The binder covers a patch of strands and loops on Acid_4414, a bacterial UPF0235 protein, where basic side chains lie beside exposed hydrophobic ones.

Target sequence: MARLTVRVHPRARRSEITGRLGDAWKLALAAPPVDGKANDECVRFLAGWAGVPRSRVRIVTGLTSRIKVVEIEGVPQEDLERRLKASP

Starting design, a 73-residue minibinder: SRFPISPYEFIGFHEILDEHYPDDPLAREYARRFLALERLEDEADRRGDLAEVIRIDREMRAVFFEFLRRAAA

This is the structural model for those sequences.
């Protein structure tokens, strides 16, 4: 099980990890911030990025916040962090 | 609810209020407050200040729930 803190930026052209913010990561989301669409896109993007089904990704805190904590099952924390450091 | 507002969607909330309730005094008041807080949070983000970003995010959430209570009255 892996865990990361993200600050989300909705209304992006494409979903991507765009940089660091302290111990958190900035996450651009290609979704409007309405009707739960930004949360859905956060889960969809991170699942695809981590290579796991959506059912293994959940927002555990921050459903109404730009700062979210996300858990990803099926990925070791070390593997997740290596991928994050390799992102642009 | 008088305003069809989801608790999952306060990000960009001032734009929603401006678009859907341009003449509502309560919506005008809160759109201004949300925009001001968004600008402060974006500034804290630019300087890499995670603690300040988190503090402002908590304030935005408190203002959002305040708005919901007043809109229900």
């Amino acid at each position: 099980m892996a865990r990361l803190t993200v600050r989300v930026h909705p209304r992006a052209r494409r979903s991507e990890i765009t940089g660091r913010l302290g111990d958190a990561w900035k996450l651009a989301l290609a979704a409007p911030p309405v009707d739960g669409k930004a949360n859905d896109e956060c889960v969809r993007f991170l699942a695809g990025w981590a290579g796991v089904p959506r059912s293994r990704v959940r927002i555990v805190t921050g459903l109404t916040s730009r700062i979210k904590v996300v858990e990803i099952e099926g990925v070791p924390q070390e593997d997740l962090e290596r991928r994050l450091k390799a992102s642009p | 609810s008088r305003f069809p507002i989801s608790p999952y969607e306060f990000i960009g909330f001032h734009e929603i209020l401006d678009e859907h309730y341009p003449d509502d005094p309560l919506a005008r008041e809160y759109a201004r407050r949300f925009l001001a807080l968004e600008r402060l949070e974006d500034e804290a983000d630019r300087r890499g200040d995670l603690a300040e970003v988190i503090r402002i995010d908590r304030e935005m959430r408190a203002v959002f729930f305040e708005f919901l209570r007043r809109a229900a009255a």

The binder's second helix faces target R7, K26 and R66, its third lies over L21, S65 and I67, and an early loop reaches toward P33. All structures and outcomes here are model predictions, not experimental results.

## Position 45

D to E at position 45, in the binder's second helix, is predicted to strengthen binding. The aspartate forms salt bridges with target R7 and K26. The glutamate keeps the R7 bridge, packs against L21 and K26, and hydrogen-bonds to H9, probably thanks to its extra methylene. This becomes the working design.

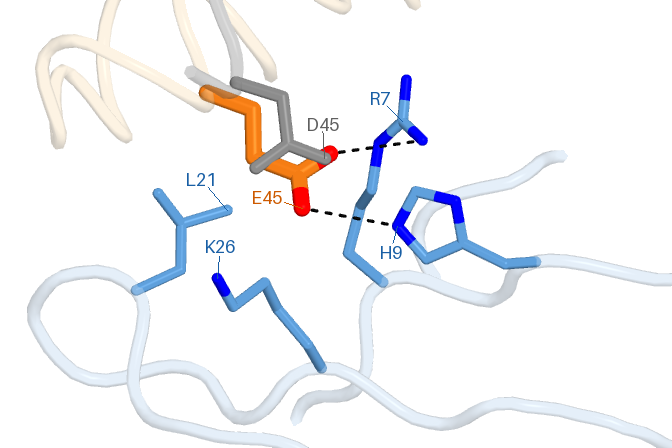
D to E at position 45 with target R7, H9, L21 and K26; the old side chain is gray, the new one orange and target residues blue. Only one of the repeated predictions is pictured each time, with dashes for its possible hydrogen bonds; a bond that most other predictions lack is treated as absent in the text.

## Positions 13 and 41

Per the model, F to E at position 13 with E to Y at position 41 probably lowers affinity. No reliable pose emerges. In the first helix, F13 only grazes target R66, while E41 in the second bridges to both R7 and R66. Losing those charge pairs is a plausible cause, but the mutations are not separated.

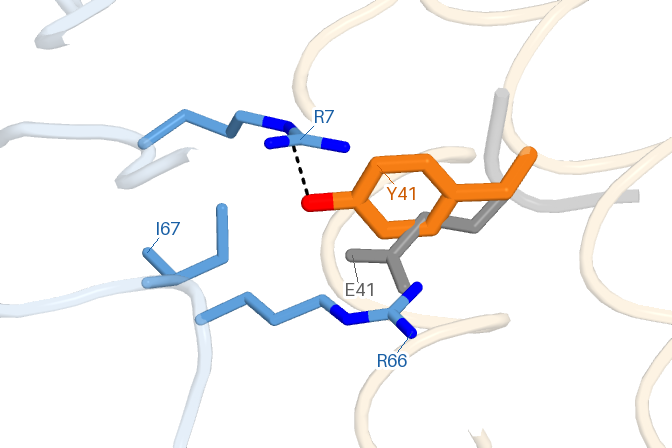
E to Y at position 41, with target R7, R66 and I67.

## Positions 11 and 16

I to L at position 11 with I to T at position 16 is a predicted gain. The pose shifts: loop residue 11 trades target V8 and P10 for D35 while keeping P33, and residue 16 lets go of V34. Binder residues 8, 10 and 11 now make backbone hydrogen bonds to target D35, and G12 makes one to P33. This network may explain the gain, and both mutations are carried forward.

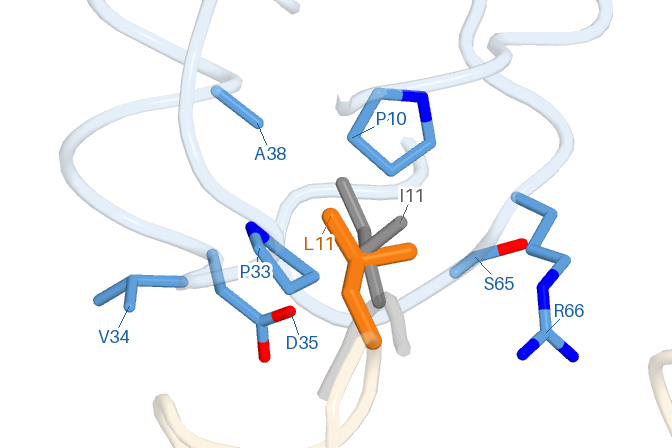
I to L at position 11, with target P10, P33, V34, D35, S65 and R66.

## Positions 9 and 45

E to Y at both positions 9 and 45 is expected to weaken binding sharply, and the model cannot place the binder with confidence. E9, in the loop, hardly meets target D35, whereas E45 engages R7, H9, L21 and K26. Removing that well-connected carboxylate seems the likelier problem.

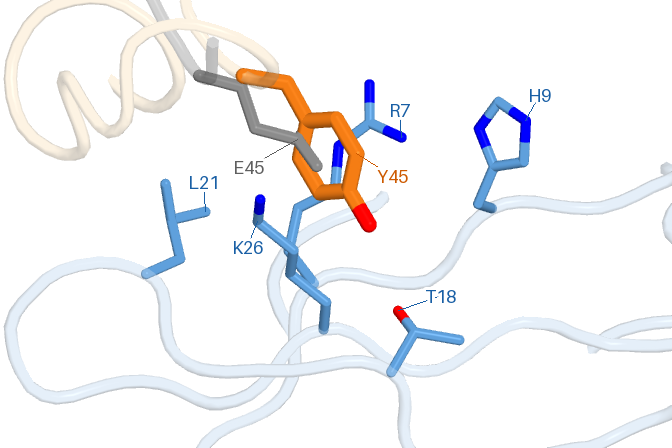
E to Y at position 45, with target R7, H9, T18, L21 and K26.

## Positions 10 and 38

F to Y at position 10 with E to D at position 38 probably lowers affinity in the model. D38 keeps the salt bridge to target R66 but loses the glutamate's packing. F10 rests on target T64, S65 and R66; in the shifted pose, Y10 merely brushes P33, and the loop's backbone bonds to D35 disappear. Either mutation could be responsible.

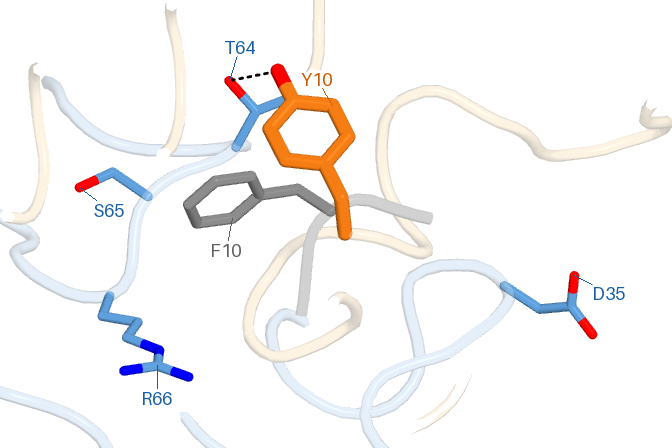
F to Y at position 10, with target D35, T64, S65 and R66.

## Position 54

I to F at position 54 is a large predicted loss. No dependable pose remains. The isoleucine, in the third helix, makes only light contact with target I67, so lost packing explains little. The ring may be too bulky for this spot.

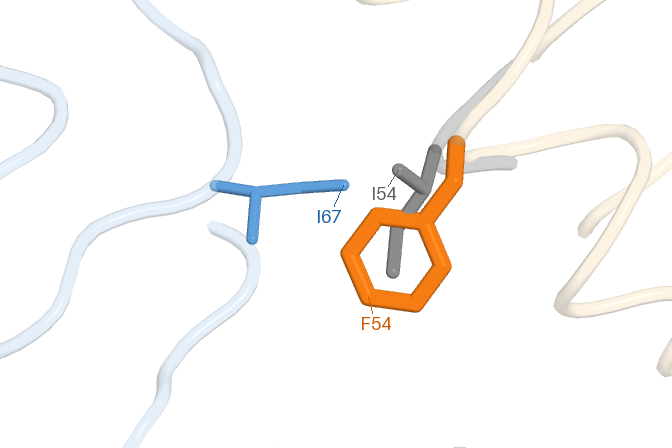
I to F at position 54, with target I67.

## Position 10

F to H at position 10 is predicted to weaken binding. Histidine hydrogen-bonds to the target T64 backbone but gives up the phenylalanine's packing, and the loop's bonds to D35 go too. As with tyrosine, a more polar ring seems less able to seat the loop. F10 stays.

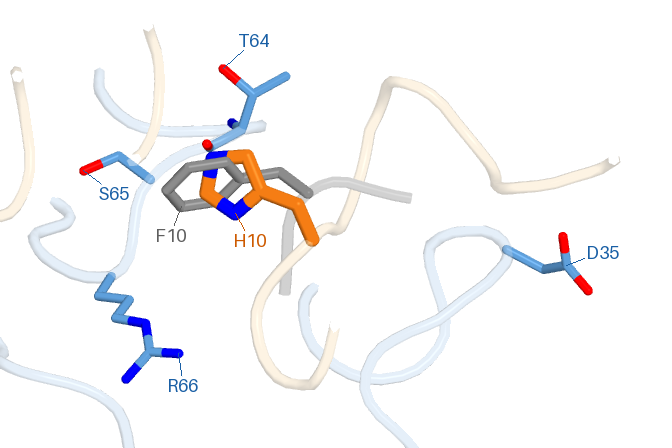
F to H at position 10, with target D35, T64, S65 and R66.

## Position 45

By the model's estimate, E to K at position 45 greatly lowers affinity. The binder finds no convincing pose. Lysine puts a positive charge where glutamate pairs with target R7 and packs against K26, so repulsion is the natural reading.

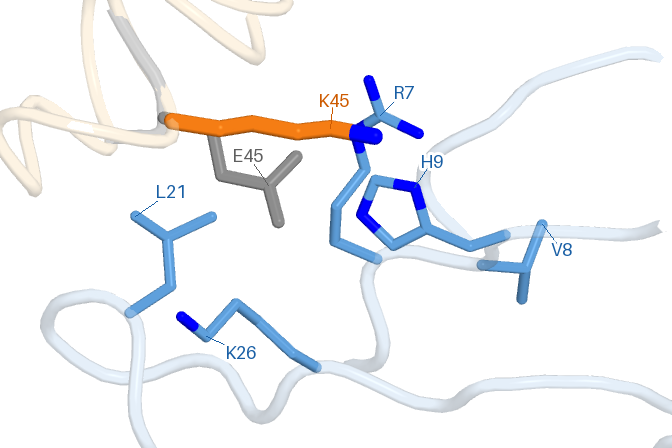
E to K at position 45, laid onto the working design's pose, with target R7, V8, H9, L21 and K26.

## Positions 8 and 50

Y to W at position 8 with L to Q at position 50 is a heavy predicted loss. Residue 8 leaves target D35 for T64, and the loop's backbone bonds to D35 break. L50, in the third helix, covers target L21 through A24; glutamine keeps only the L21 packing and adds a hydrogen bond to D23. Both regions suffer, so the cost cannot be apportioned.

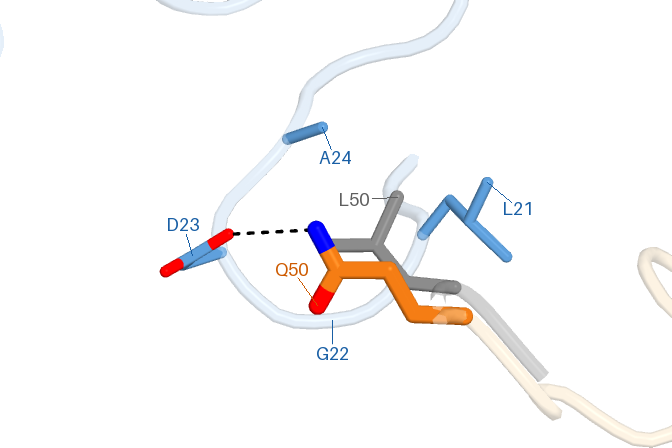
L to Q at position 50, with target L21, G22, D23 and A24.

## Position 9

E to Y at position 9, on its own, is computed to weaken binding. The glutamate skims target D35, while tyrosine packs on V34, and small gains and losses elsewhere offer no clear explanation. The setback is milder than when position 45 also changes, suggesting that Y45 adds damage of its own.

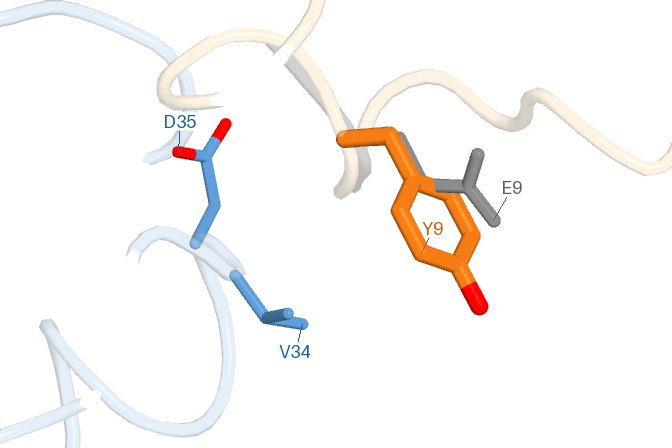
E to Y at position 9, with target V34 and D35.

## Positions 45 and 49

The model suggests that E to Y at position 45 with D to E at position 49 lowers affinity severely. The pose is again uncertain. D49, in a loop, scarcely reaches target L21, so suspicion falls on losing E45's bonds to R7 and H9, although Y45 is never tested alone.

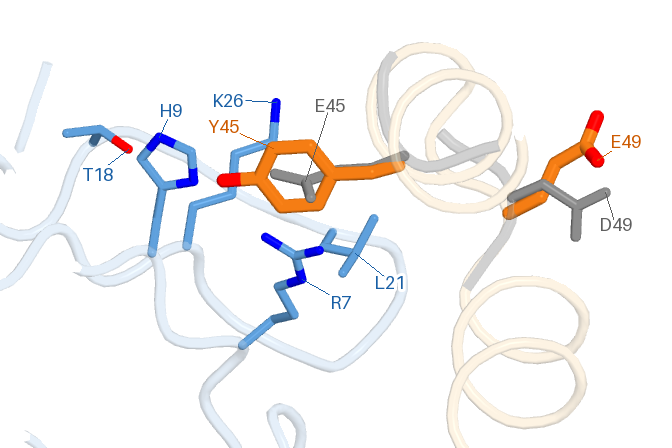
E to Y at position 45 and D to E at position 49, with target R7, H9, T18, L21 and K26.

## Positions 11 and 61

L to F at position 11 with R to Y at position 61 is a large predicted loss. F11 packs widely, including on target V8, P10, A38 and R66, but the loop's backbone bonds to D35 and P33 vanish. Y61, in the third helix, packs on target T64 without the arginine's hydrogen bond. Extra packing apparently cannot replace these bonds.

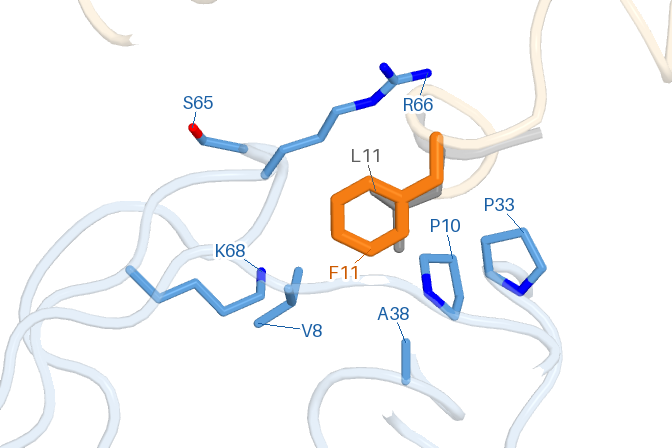
L to F at position 11, with target V8, P10, P33, A38, S65, R66 and K68.

## Positions 8 and 11

Y to H at position 8 with L to M at position 11 is expected to weaken binding. H8 only skirts target P33 through G36, and M11 switches its backbone bond from D35 to R66. Binder F10 and G12 also lose their bonds to D35 and P33, so the loop's hold again appears to loosen.

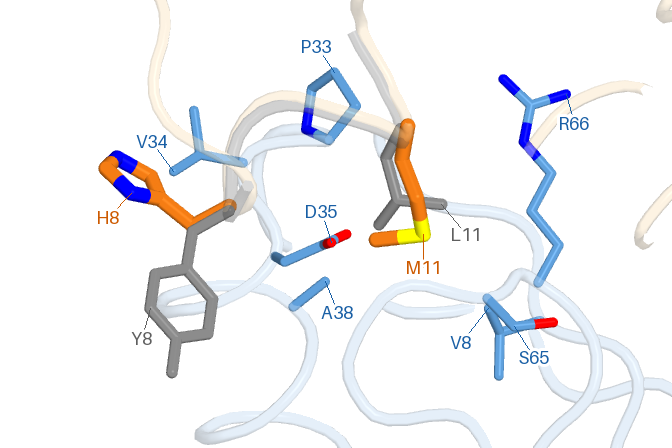
Y to H at position 8 and L to M at position 11, with target V8, P33, V34, D35, A38, S65 and R66.

## Positions 8 and 19

Per the model, Y to D at position 8 with E to R at position 19 probably boosts affinity. D8 retains the backbone pairing with target D35, packs on V34 and adds a hydrogen bond to the G36 backbone, which may offset having two acids close together. Residue 19, in the first helix, has no lasting target contact either way, though an indirect effect is possible. Both mutations join the working design.

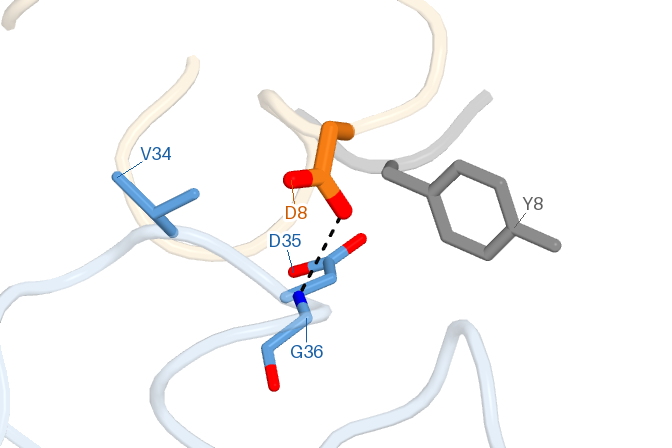
Y to D at position 8, with target V34, D35 and G36.

## Positions 57 and 61

D to L at position 57 with R to S at position 61 is a steep predicted loss. Leucine still packs against the target but cannot reproduce D57's hydrogen bonds to S65 and the R66 backbone. Serine loses R61's bond to the T64 backbone, and binder F10 releases target D35 and T64. This target loop seems to need polar partners.

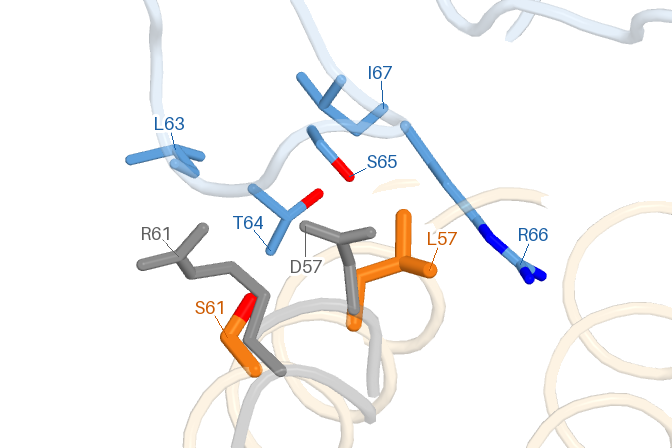
D to L at position 57 and R to S at position 61, with target L63 through I67.

## Positions 15 and 57

E to H at position 15 with D to T at position 57 is predicted to weaken binding greatly. No trustworthy pose is found. The variant removes both the first helix's salt bridge to target R11 and the carboxylate that holds S65 and R66. Either could matter, though both variants lacking D57 fare poorly.

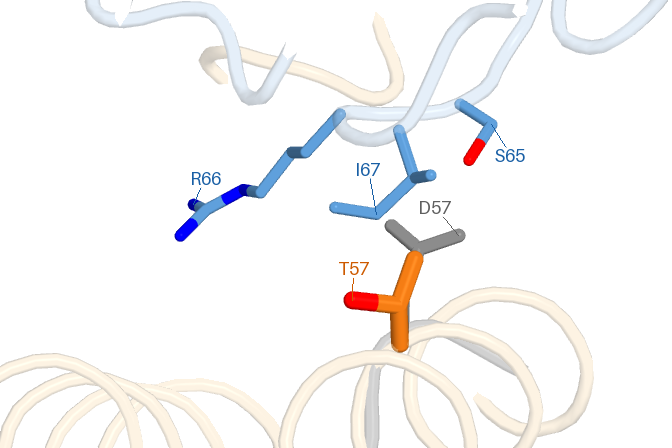
D to T at position 57, with target S65, R66 and I67.

## Positions 9 and 24

In the model, E to S at position 9 with D to E at position 24 probably raises affinity. Residue 9 just grazes target D35 before and after, and loop residue 24 makes no persistent target contact. Removing an acid near D35 might help, but the contacts do not explain the gain. Both mutations are kept.

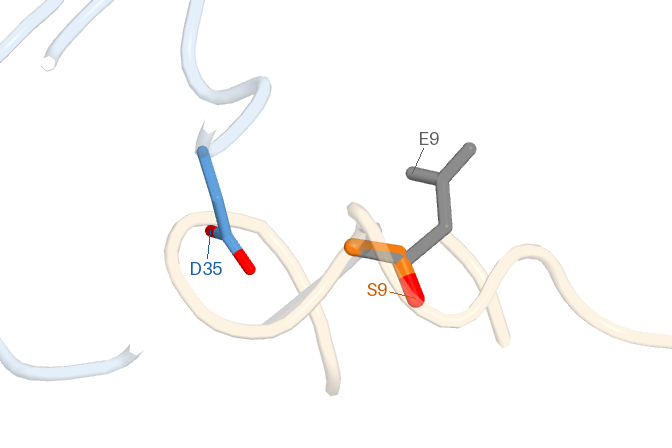
E to S at position 9, with target D35.

## What the target wants

That last variant is the best overall, with a confidently modelled interface and much stronger predicted binding than the start. It carries D8, S9, L11, T16, R19, E24 and E45.

Final design: SRFPISPDSFLGFHETLDRHYPDEPLAREYARRFLALERLEDEAERRGDLAEVIRIDREMRAVFFEFLRRAAA

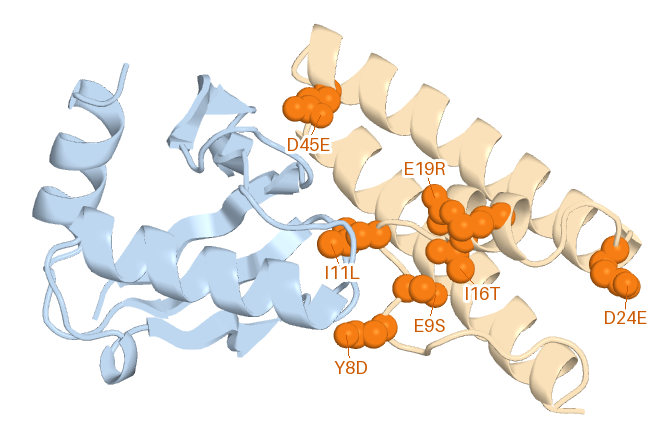
The final complex, with the target pale blue, the binder pale orange and side chains that differ from the start as orange spheres.

The predictions favor acids at binder positions 38, 41, 42 and 45, facing target R7 and R66, with glutamate at 45 reaching H9 as well. They favor a binder loop whose backbone bonds to target P33 and D35, with aspartate at 8, phenylalanine at 10 and leucine at 11. Along the third helix, they favor aliphatic side chains at 50, 53 and 54 over target L21 and I67, and hydrogen bonding from D57 and R61 to the target's T64 to R66 loop. Several of these preferences rest on paired mutations or on contacts alone.

The predictions argue against lysine or tyrosine at 45, a bulky ring at 54, tyrosine at 9 and polar rings at 10, and against added packing that comes at the expense of the loop's backbone hydrogen bonds.